Nanobody substitutions against a bacterial cupin domain-containing protein

The target is a bacterial cupin domain-containing protein, or possibly one domain of it: MADARVAPDNTPSMDLRGIPFQPTRHHGVAIHFYYSDRERGHAAVMIKMAPGSSYPRHRHKGAEELLILQGGYRDELGEHRAGEFVRYEDGSTHHPVALPGEDCVFFAIAQEGIELL

The starting nanobody, numbered sequentially along its chain, is: QVKLEESGGGLVQAGGSLRLSCAASERILSNSAAAWFRQAPGAEREFVAVIFRLGGFTYYADSVKGRFTISRDNAKVTVYLQMNNLKREDTAVYFCAVAKFPKGKKISRSENYWGQGTQVTVSS

Co-folded model of the target and the binder:
Amino acid sequence: MADARVAPDNTPSMDLRGIPFQPTRHHGVAIHFYYSDRERGHAAVMIKMAPGSSYPRHRHKGAEELLILQGGYRDELGEHRAGEFVRYEDGSTHHPVALPGEDCVFFAIAQEGIELL
Amino acid sequence: QVKLEESGGGLVQAGGSLRLSCAASERILSNSAAAWFRQAPGAEREFVAVIFRLGGFTYYADSVKGRFTISRDNAKVTVYLQMNNLKREDTAVYFCAVAKFPKGKKISRSENYWGQGTQVTVSS
Repeated sequence: MADARVAPDNTPSMDLRGIPFQPTRHHGVAIHFYYSDRERGHAAVMIKMAPGSSYPRHRHKGAEELLILQGGYRDELGEHRAGEFVRYEDGSTHHPVALPGEDCVFFAIAQEGIELL
Repeated sequence: QVKLEESGGGLVQAGGSLRLSCAASERILSNSAAAWFRQAPGAEREFVAVIFRLGGFTYYADSVKGRFTISRDNAKVTVYLQMNNLKREDTAVYFCAVAKFPKGKKISRSENYWGQGTQVTVSS
């Protein structure tokens, strides 16, 4: 039996053609909301970042969990790539920049949204 | 060391159902996210479903939405994929993934664990 900690050789993929991404005010960054509750700050989204694009440094006002489905991005923890989960707790800050190559696409669940710094 | 073991695969006729199980060797699911992926011969590994710890949110690939259900049982330390109305296109090796997050960190990269896979074959 293979060691469960060892990642498989294959990078996961997903058919993204059906996701109705809308551009955001941040160049190279598009979003699709599956669910949002503005009063509570809850959201479930798919985010697409063109290679090299970035989202401004921000603080998470509650917990956020991501699953990266394509490509990757870099922040203060290093690189995060397809197949990886990343979690940001309340009060955490970071400045994500999409890696070169293909678009970075990830699914994200946020509880309280973010605060730009 | 976390180990994941998938089971429940096999041969099934189109329209049938199977339930896949992914048992973890440690009690990690209460603070973890979990997902299922699949890979057909000659294809890239494909996302199927995810269940997050946060809010218990689930998400499904369009190709399986409405037919598959991901769930977990923290007491049994097991993640499930209920697959209904199976199609020939669902034939693949199915892999379970579990993301364990360290306690007490504000930003954490998960420790990702993958099972070895279980074969699902759907005949017409």

All structures and changes in binding described here are computed, not measured.

1. The first trial makes Ser32→Tyr/Leu54→Ile in the nanobody. Ser32, in CDR1, has no steady contact, while Leu54, in CDR2, lies against target Ala63, Glu64, Glu65, Ile109 and Gln111 and hydrogen-bonds to Glu65 through its backbone. The predicted effect is positive, and both substitutions are kept. Ile54 retains the same partners and Tyr32 finds no steady one, so the local contacts do not explain the gain.

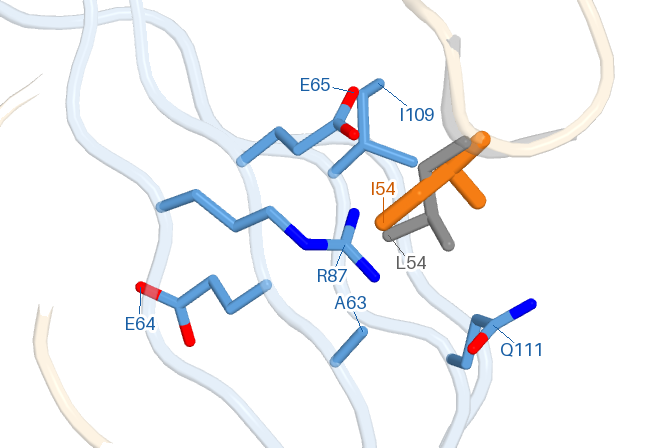
Leu54→Ile beside target Glu65, Ile109 and Gln111, with the old side chain gray, the new one orange and target residues blue. The close-ups each come from a single predicted structure, whose polar contacts are dashed; only those that persist from model to model count as bonds in the text.

2. Ser108→Tyr/Asn112→Lys alters CDR3, where Ser108 pairs backbone to backbone with target Arg87 and Asn112 rests on target Glu84. The result is a poorer predicted binder than the best design so far. The pose shifts, Tyr108 meets Glu84 instead of Arg87, and Lys112 only grazes target Ala7. Losing the backbone pairing may contribute.

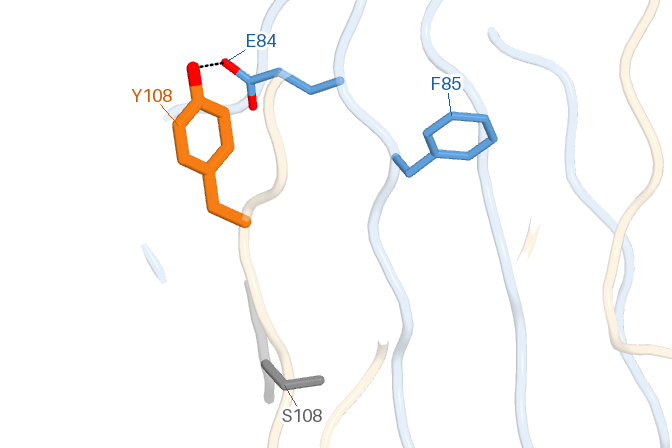
Ser108→Tyr near target Glu84 and Phe85, with the old binder laid onto the new pose.

3. Phe57→Ser/Phe101→Met removes two aromatic rings. Phe57, in CDR2, covers target Ala44, Phe107 and Ile109, and Phe101, in CDR3, covers target Phe85, Val86 and Arg87. The pair is predicted to weaken binding. Ser57 hardly reaches Ile109, Met101 keeps only Arg87, and binder Tyr59 loses its hydrogen bond to target Tyr34. Less nonpolar surface is probably buried at both sites.

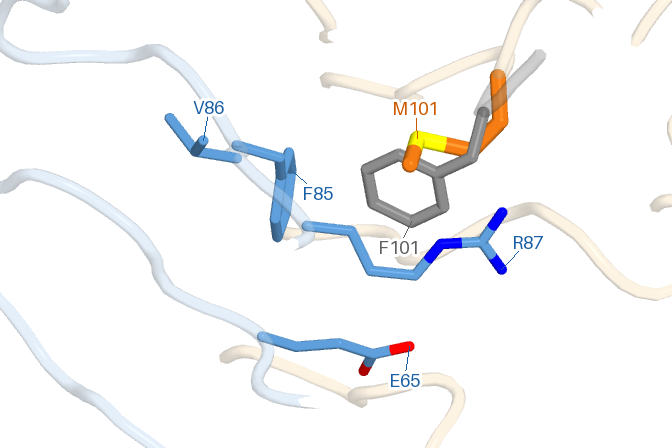
Phe101→Met with target Phe85, Val86 and Arg87.

4. Ile54→Leu/Phe101→Tyr restores the original residue against target Ala63 to Glu65, Ile109 and Gln111, and adds a hydroxyl to the ring on target Phe85 to Arg87. This is predicted to be tolerated, with little change, and is not carried forward. Leu54 keeps the same contacts, while Tyr101 lies against target Glu65 and Arg87. Either aliphatic residue seems to suit position 54.

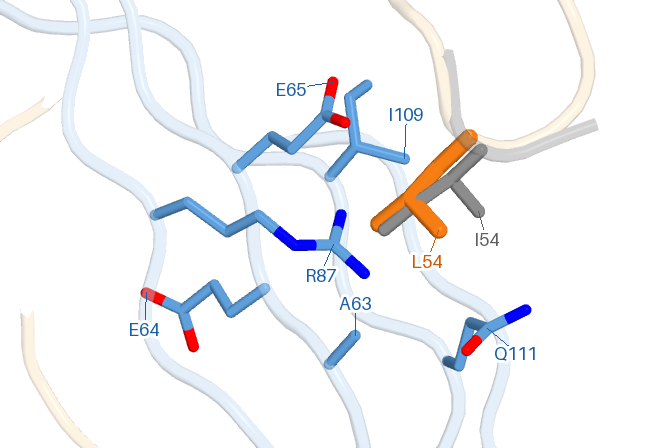
Ile54→Leu among target Ala63, Glu65, Ile109 and Gln111.

5. Next comes Phe52→Ser/Asn112→Ser. Phe52, in CDR2, spans target Glu65, Leu66, Leu67, Phe85, Phe107 and Ile109, while Asn112 touches target Glu84. The predicted effect is strongly negative. No reliable pose emerges, so new contacts cannot be described. Taking a large ring off a mostly hydrophobic patch is a plausible cause, although Ser112 may share the blame.

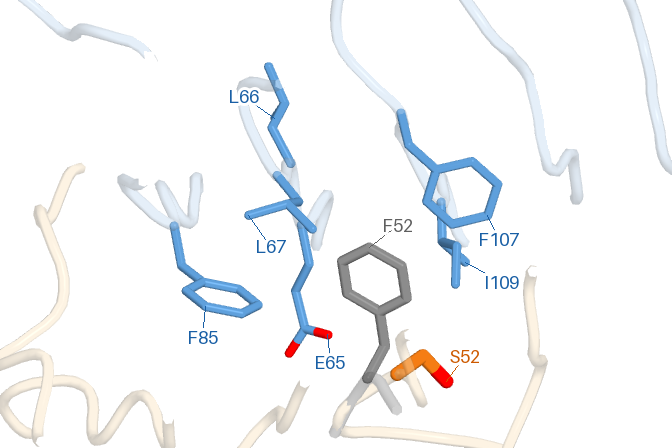
Phe52→Ser with target Leu66, Leu67, Phe85, Phe107 and Ile109.

6. Ala99→Phe/Lys106→His changes two CDR3 residues. Ala99 touches target Phe85, and Lys106 hydrogen-bonds to the backbone of target Glu89 and Asp90 and rests on Ser92. The combination is predicted to be damaging. His106 loses the Asp90 bond, and although Phe99 still meets Phe85, binder Ala35 and Val50 no longer do. The larger residue may crowd its neighbors off that ring.

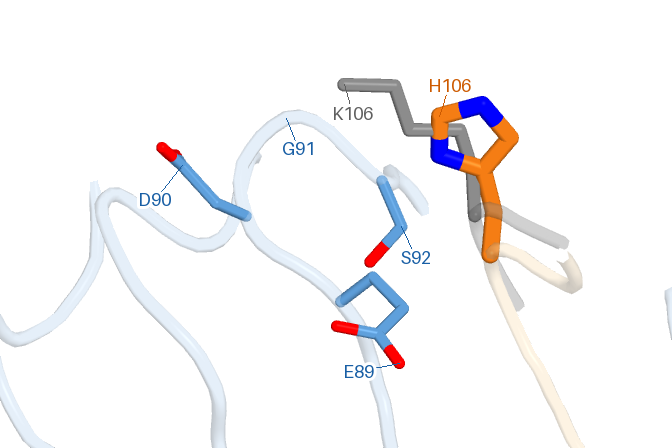
Lys106→His beside target Glu89, Asp90, Gly91 and Ser92.

7. Phe52→Tyr/Arg109→Ser involves the ring on the target's Leu67 and Phe107 patch and a CDR3 arginine that bonds to the backbone of target Leu77 and Glu79 and forms a salt bridge with Glu84. This is a much poorer predicted binder. Tyr52 hydrogen-bonds to the Phe107 backbone but leaves Leu67 and Phe85, and Ser109 bonds only to target His80. The framework also loses its bonds to target Ser13. The new hydrogen bonds apparently cannot repay these losses.

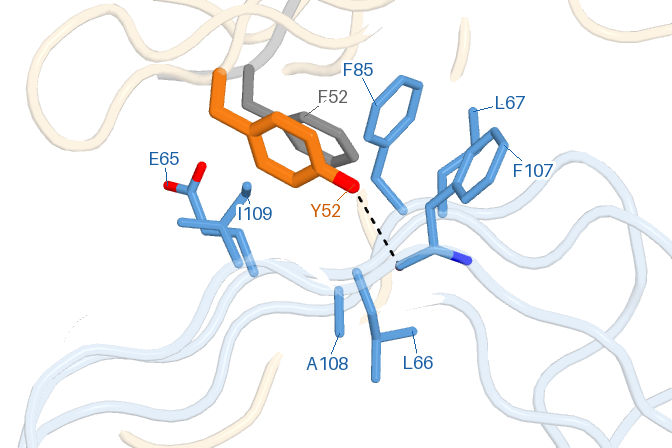
Phe52→Tyr with target Leu66, Leu67, Phe85 and Phe107.

8. In Tyr59→Arg/Tyr113→Leu, the CDR2 tyrosine touches target Met14, Met46 and Phe107 and hydrogen-bonds to Tyr34, while the CDR3 tyrosine touches target Ala4 and Arg5. The predicted effect is about neutral, and the best design so far stands. Arg59 still lies along Tyr34 and Phe107, and Leu113 has no steady contact. Neither tyrosine appears essential, though new contacts from binder Phe47 and Val50 to target Phe107 may compensate.

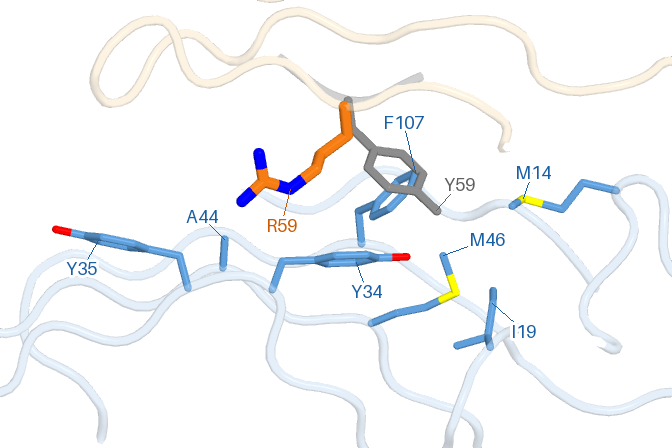
Tyr59→Arg near target Met14, Tyr34, Met46 and Phe107.

9. Ala33→Pro/Gly55→Ile replaces a CDR1 alanine on target Phe85 and a CDR2 glycine with no steady contact. It is predicted to strengthen binding, and both substitutions join the best design so far. Pro33 stays on Phe85, while Ile55 reaches target Tyr35, His42 and Ile109. Covering unused surface with a nonpolar side chain is a likely benefit, though proline may also help by stiffening CDR1.

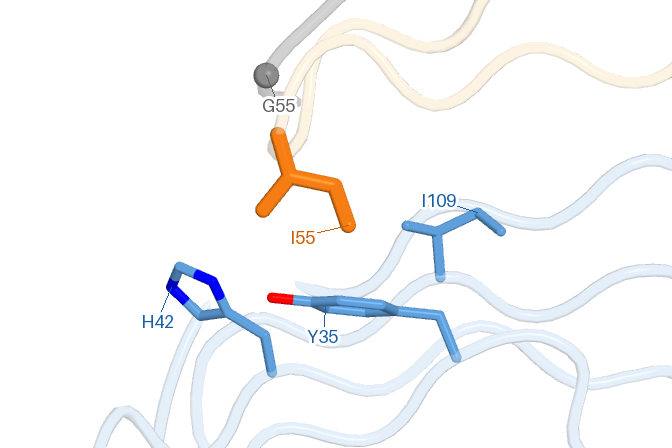
Gly55→Ile with target Tyr35, His42 and Ile109.

10. Ala97→Trp/Ser108→Ala enlarges a CDR3 residue that just brushes target Phe85 and trims the one whose backbone pairs with target Arg87. The predicted effect is negative. Ala108 preserves the pairing and Trp97 settles on Phe85, but framework Phe47 loses target Leu67, Leu69 and Phe107. The bulky indole may gain its contact by displacing more useful ones.

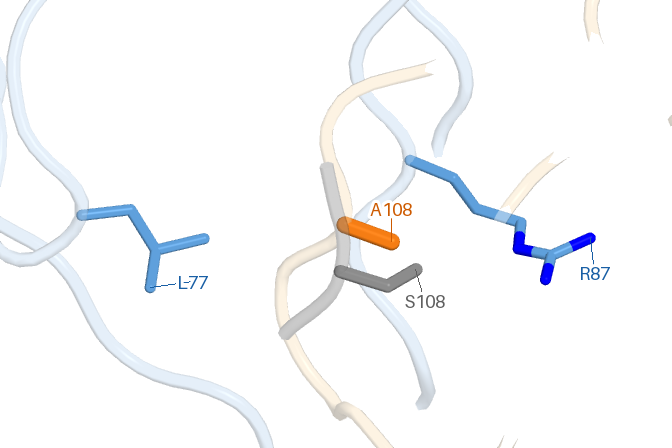
Ser108→Ala beside target Leu77 and Arg87.

11. With Ile54→His/Tyr59→Asp, the residues replaced are the isoleucine between target Glu65 and Ile109 and the tyrosine on target Met14, Tyr34 and Phe107. Binding is predicted to weaken. Asp59 keeps Phe107 and a hydrogen bond to Tyr34, but His54 merely brushes target His42, and binder residues 53 and 54 both lose their backbone bonds to Glu65. A polar ring probably fits the isoleucine's site poorly.

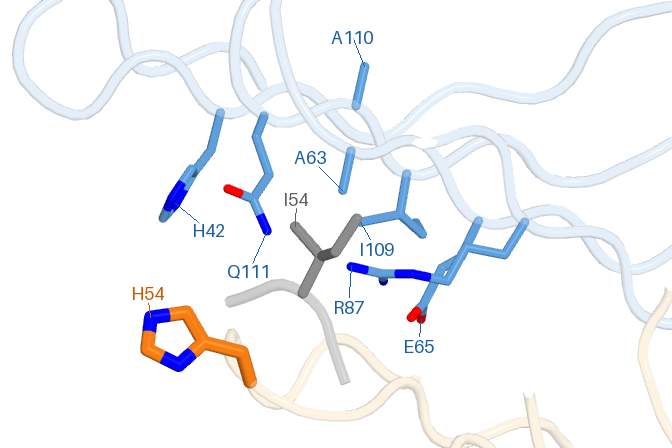
Ile54→His with target His42, Glu65, Ile109 and Gln111.

12. Ala34→Ile/Asn112→Trp adds bulk in CDR1 and CDR3. Ala34 scarcely contacts target Phe85, while Asn112 rests on target Glu84 and hydrogen-bonds to the Phe85 backbone. The change is predicted to be highly damaging. Ile34 makes no steady contact, and Trp112 lies on Phe85 and bonds to the backbone of target Gly83. Binder Phe47 again loses target Leu67, Leu69 and Phe107, suggesting that extra bulk unseats the framework.

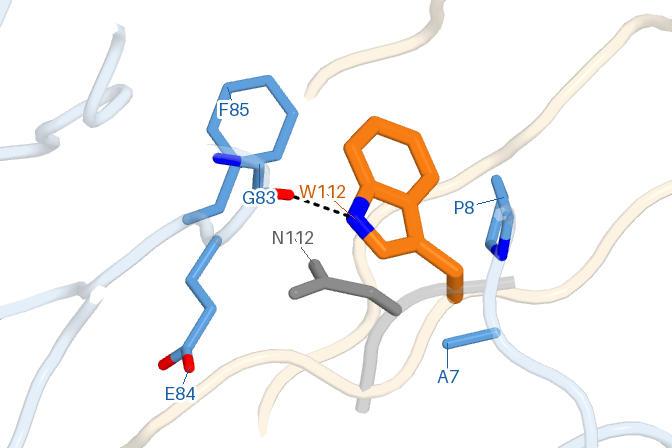
Asn112→Trp near target Gly83, Glu84 and Phe85.

13. Lys105→Tyr/Ser110→Met lies within CDR3. Lys105 only skims target Glu89, whereas Ser110 touches target Phe85 and hydrogen-bonds to its backbone. A poorer predicted binder results. Tyr105 remains peripheral, and Met110 spreads over target Phe85, Val86 and Arg87 without that bond. A small hydrogen-bonding side chain may suit this strand better than extra nonpolar contact does.

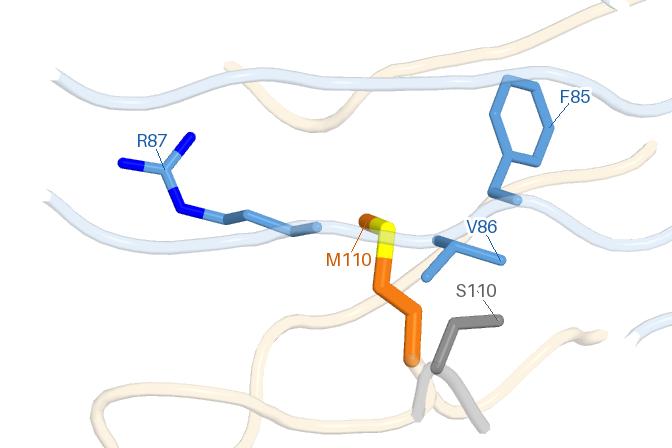
Ser110→Met along target Phe85, Val86 and Arg87.

14. Ile54→Thr/Ala99→Val changes the residue bridging target Ala63 to Glu65, Ile109 and Gln111, along with the alanine on target Phe85. The predicted effect is sharply negative. Val99 still touches Phe85. Thr54 stays by Ile109 and hydrogen-bonds to Gln111, but leaves Ala63 to Glu65, and both backbone bonds to Glu65 disappear. Threonine may be too small and polar to seat CDR2, though Val99 could contribute.

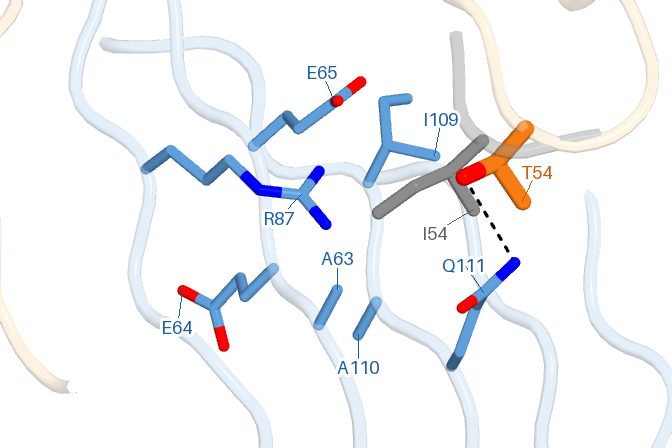
Ile54→Thr among target Ala63, Glu65, Ile109 and Gln111.

15. In Arg53→Asn/Val98→Ala, the CDR2 arginine makes a backbone hydrogen bond and a salt bridge with target Glu65, and sits near the like charge of target Arg87. Val98, in CDR3, has no steady contact. The pair is predicted to be advantageous and is carried forward. Asn53 keeps the backbone bond, Ala98 lightly touches target Phe85, and binder Lys106 gains target Gly91 and Ser92. Relief of repulsion may outweigh the lost salt bridge, but the two substitutions are not tested separately.

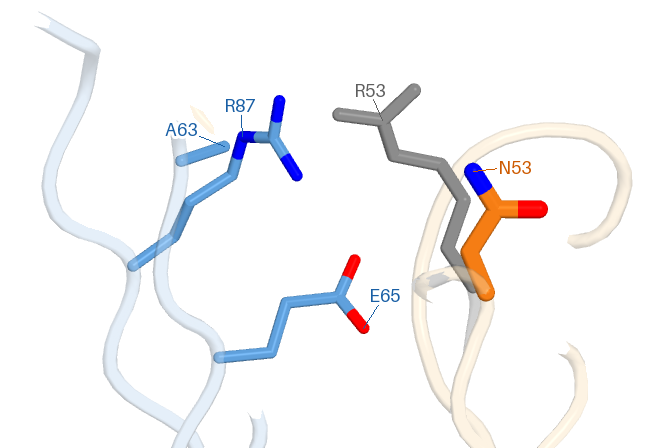
Arg53→Asn with target Ala63, Glu65 and Arg87.

16. Val50→Ile/Phe101→Ser lengthens a CDR2 residue that touches target Leu67, Phe85 and Phe107, and removes the ring on target Phe85 to Arg87. This is predicted to be damaging. Ile50 keeps only Leu67, Ser101 has no steady partner, and binder Phe47 and Phe52 also lose contacts. As with methionine earlier, the result is consistent with a preference for an aromatic residue at 101, though Ile50 may also fit badly.

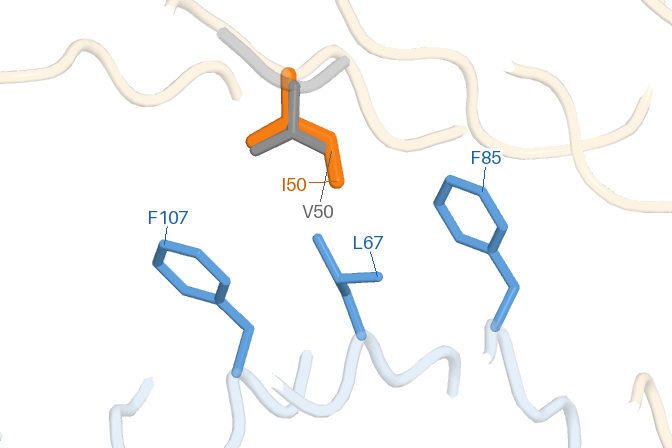
Val50→Ile against target Leu67, Phe85 and Phe107.

17. Val50→Ile/Ile54→Asp changes the valine on target Leu67, Phe85 and Phe107 together with the isoleucine against target Glu65 and Ile109. It is predicted to weaken binding greatly. Ile50 again keeps only Leu67. Asp54 forms a salt bridge with target Arg87 but sits near the negative Glu65, and the backbone bonds to Glu65 are lost. Repulsion and lost nonpolar contact probably outweigh the new ion pair.

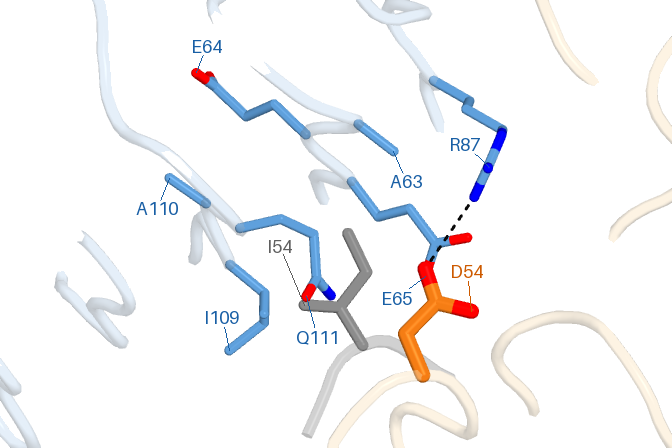
Ile54→Asp near target Glu65, Arg87, Ile109 and Gln111.

18. Phe52→Val/Ile107→Arg replaces the ring on target Glu65 to Leu67, Phe107 and Ile109, and a CDR3 isoleucine on target Leu77. The outcome is a far poorer predicted binder. Val52 reaches only Ile109, and Arg107 makes just glancing contacts around Leu77. Valine is nonpolar but likely too small to cover the patch, and a charged side chain offers little to a leucine.

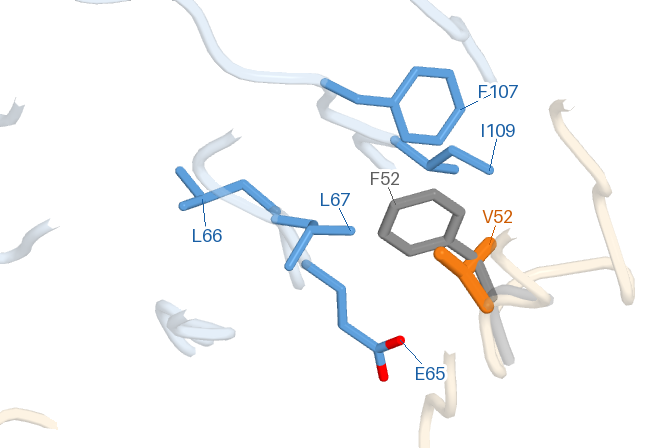
Phe52→Val with target Leu66, Leu67, Phe107 and Ile109.

The best design overall comes from trial 15 and carries Ser32→Tyr/Ala33→Pro/Arg53→Asn/Leu54→Ile/Gly55→Ile/Val98→Ala. It is a far better predicted binder than the start, with a confidently modelled interface in which Tyr32 now touches target Arg87.

Its sequence is: QVKLEESGGGLVQAGGSLRLSCAASERILSNYPAAWFRQAPGAEREFVAVIFNIIGFTYYADSVKGRFTISRDNAKVTVYLQMNNLKREDTAVYFCAAAKFPKGKKISRSENYWGQGTQVTVSS

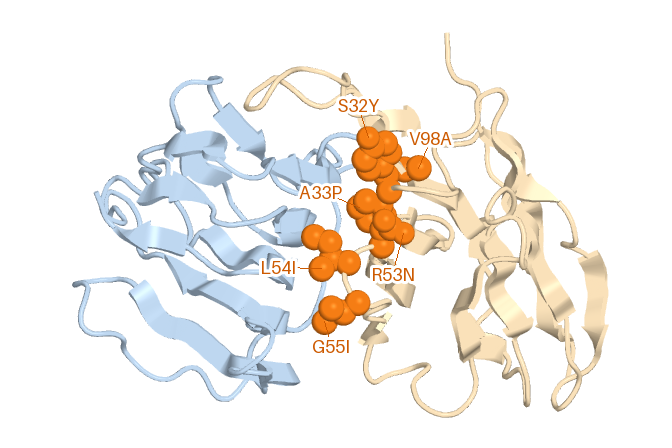
The final complex, with the target pale blue, the binder pale orange and side chains that differ from the start as orange spheres.

The predictions favor close nonpolar coverage of the target's strands around Leu67, Phe85, Phe107 and Ile109, supplied by binder Phe47, Val50 and Phe52. Every trial replacing Phe52 fares far worse, although each includes a second substitution. Binder position 54 suits isoleucine or leucine, which preserve the backbone bonds to target Glu65. Isoleucine at 55 and a ring at 57 extend the coverage, and neutral asparagine at 53 avoids a positive charge beside target Arg87.

In CDR3, the predictions favor an aromatic residue at 101, nonpolar Ile107 on target Leu77, and Lys106, Arg109, Ser110 and Asn112 for hydrogen bonds to the target's backbone. Positions 59 and 113 appear more forgiving. They disfavor polar or acidic residues at 54, larger residues at 34, 97, 99, 110 and 112 around target Phe85, and any new contact that costs the established packing.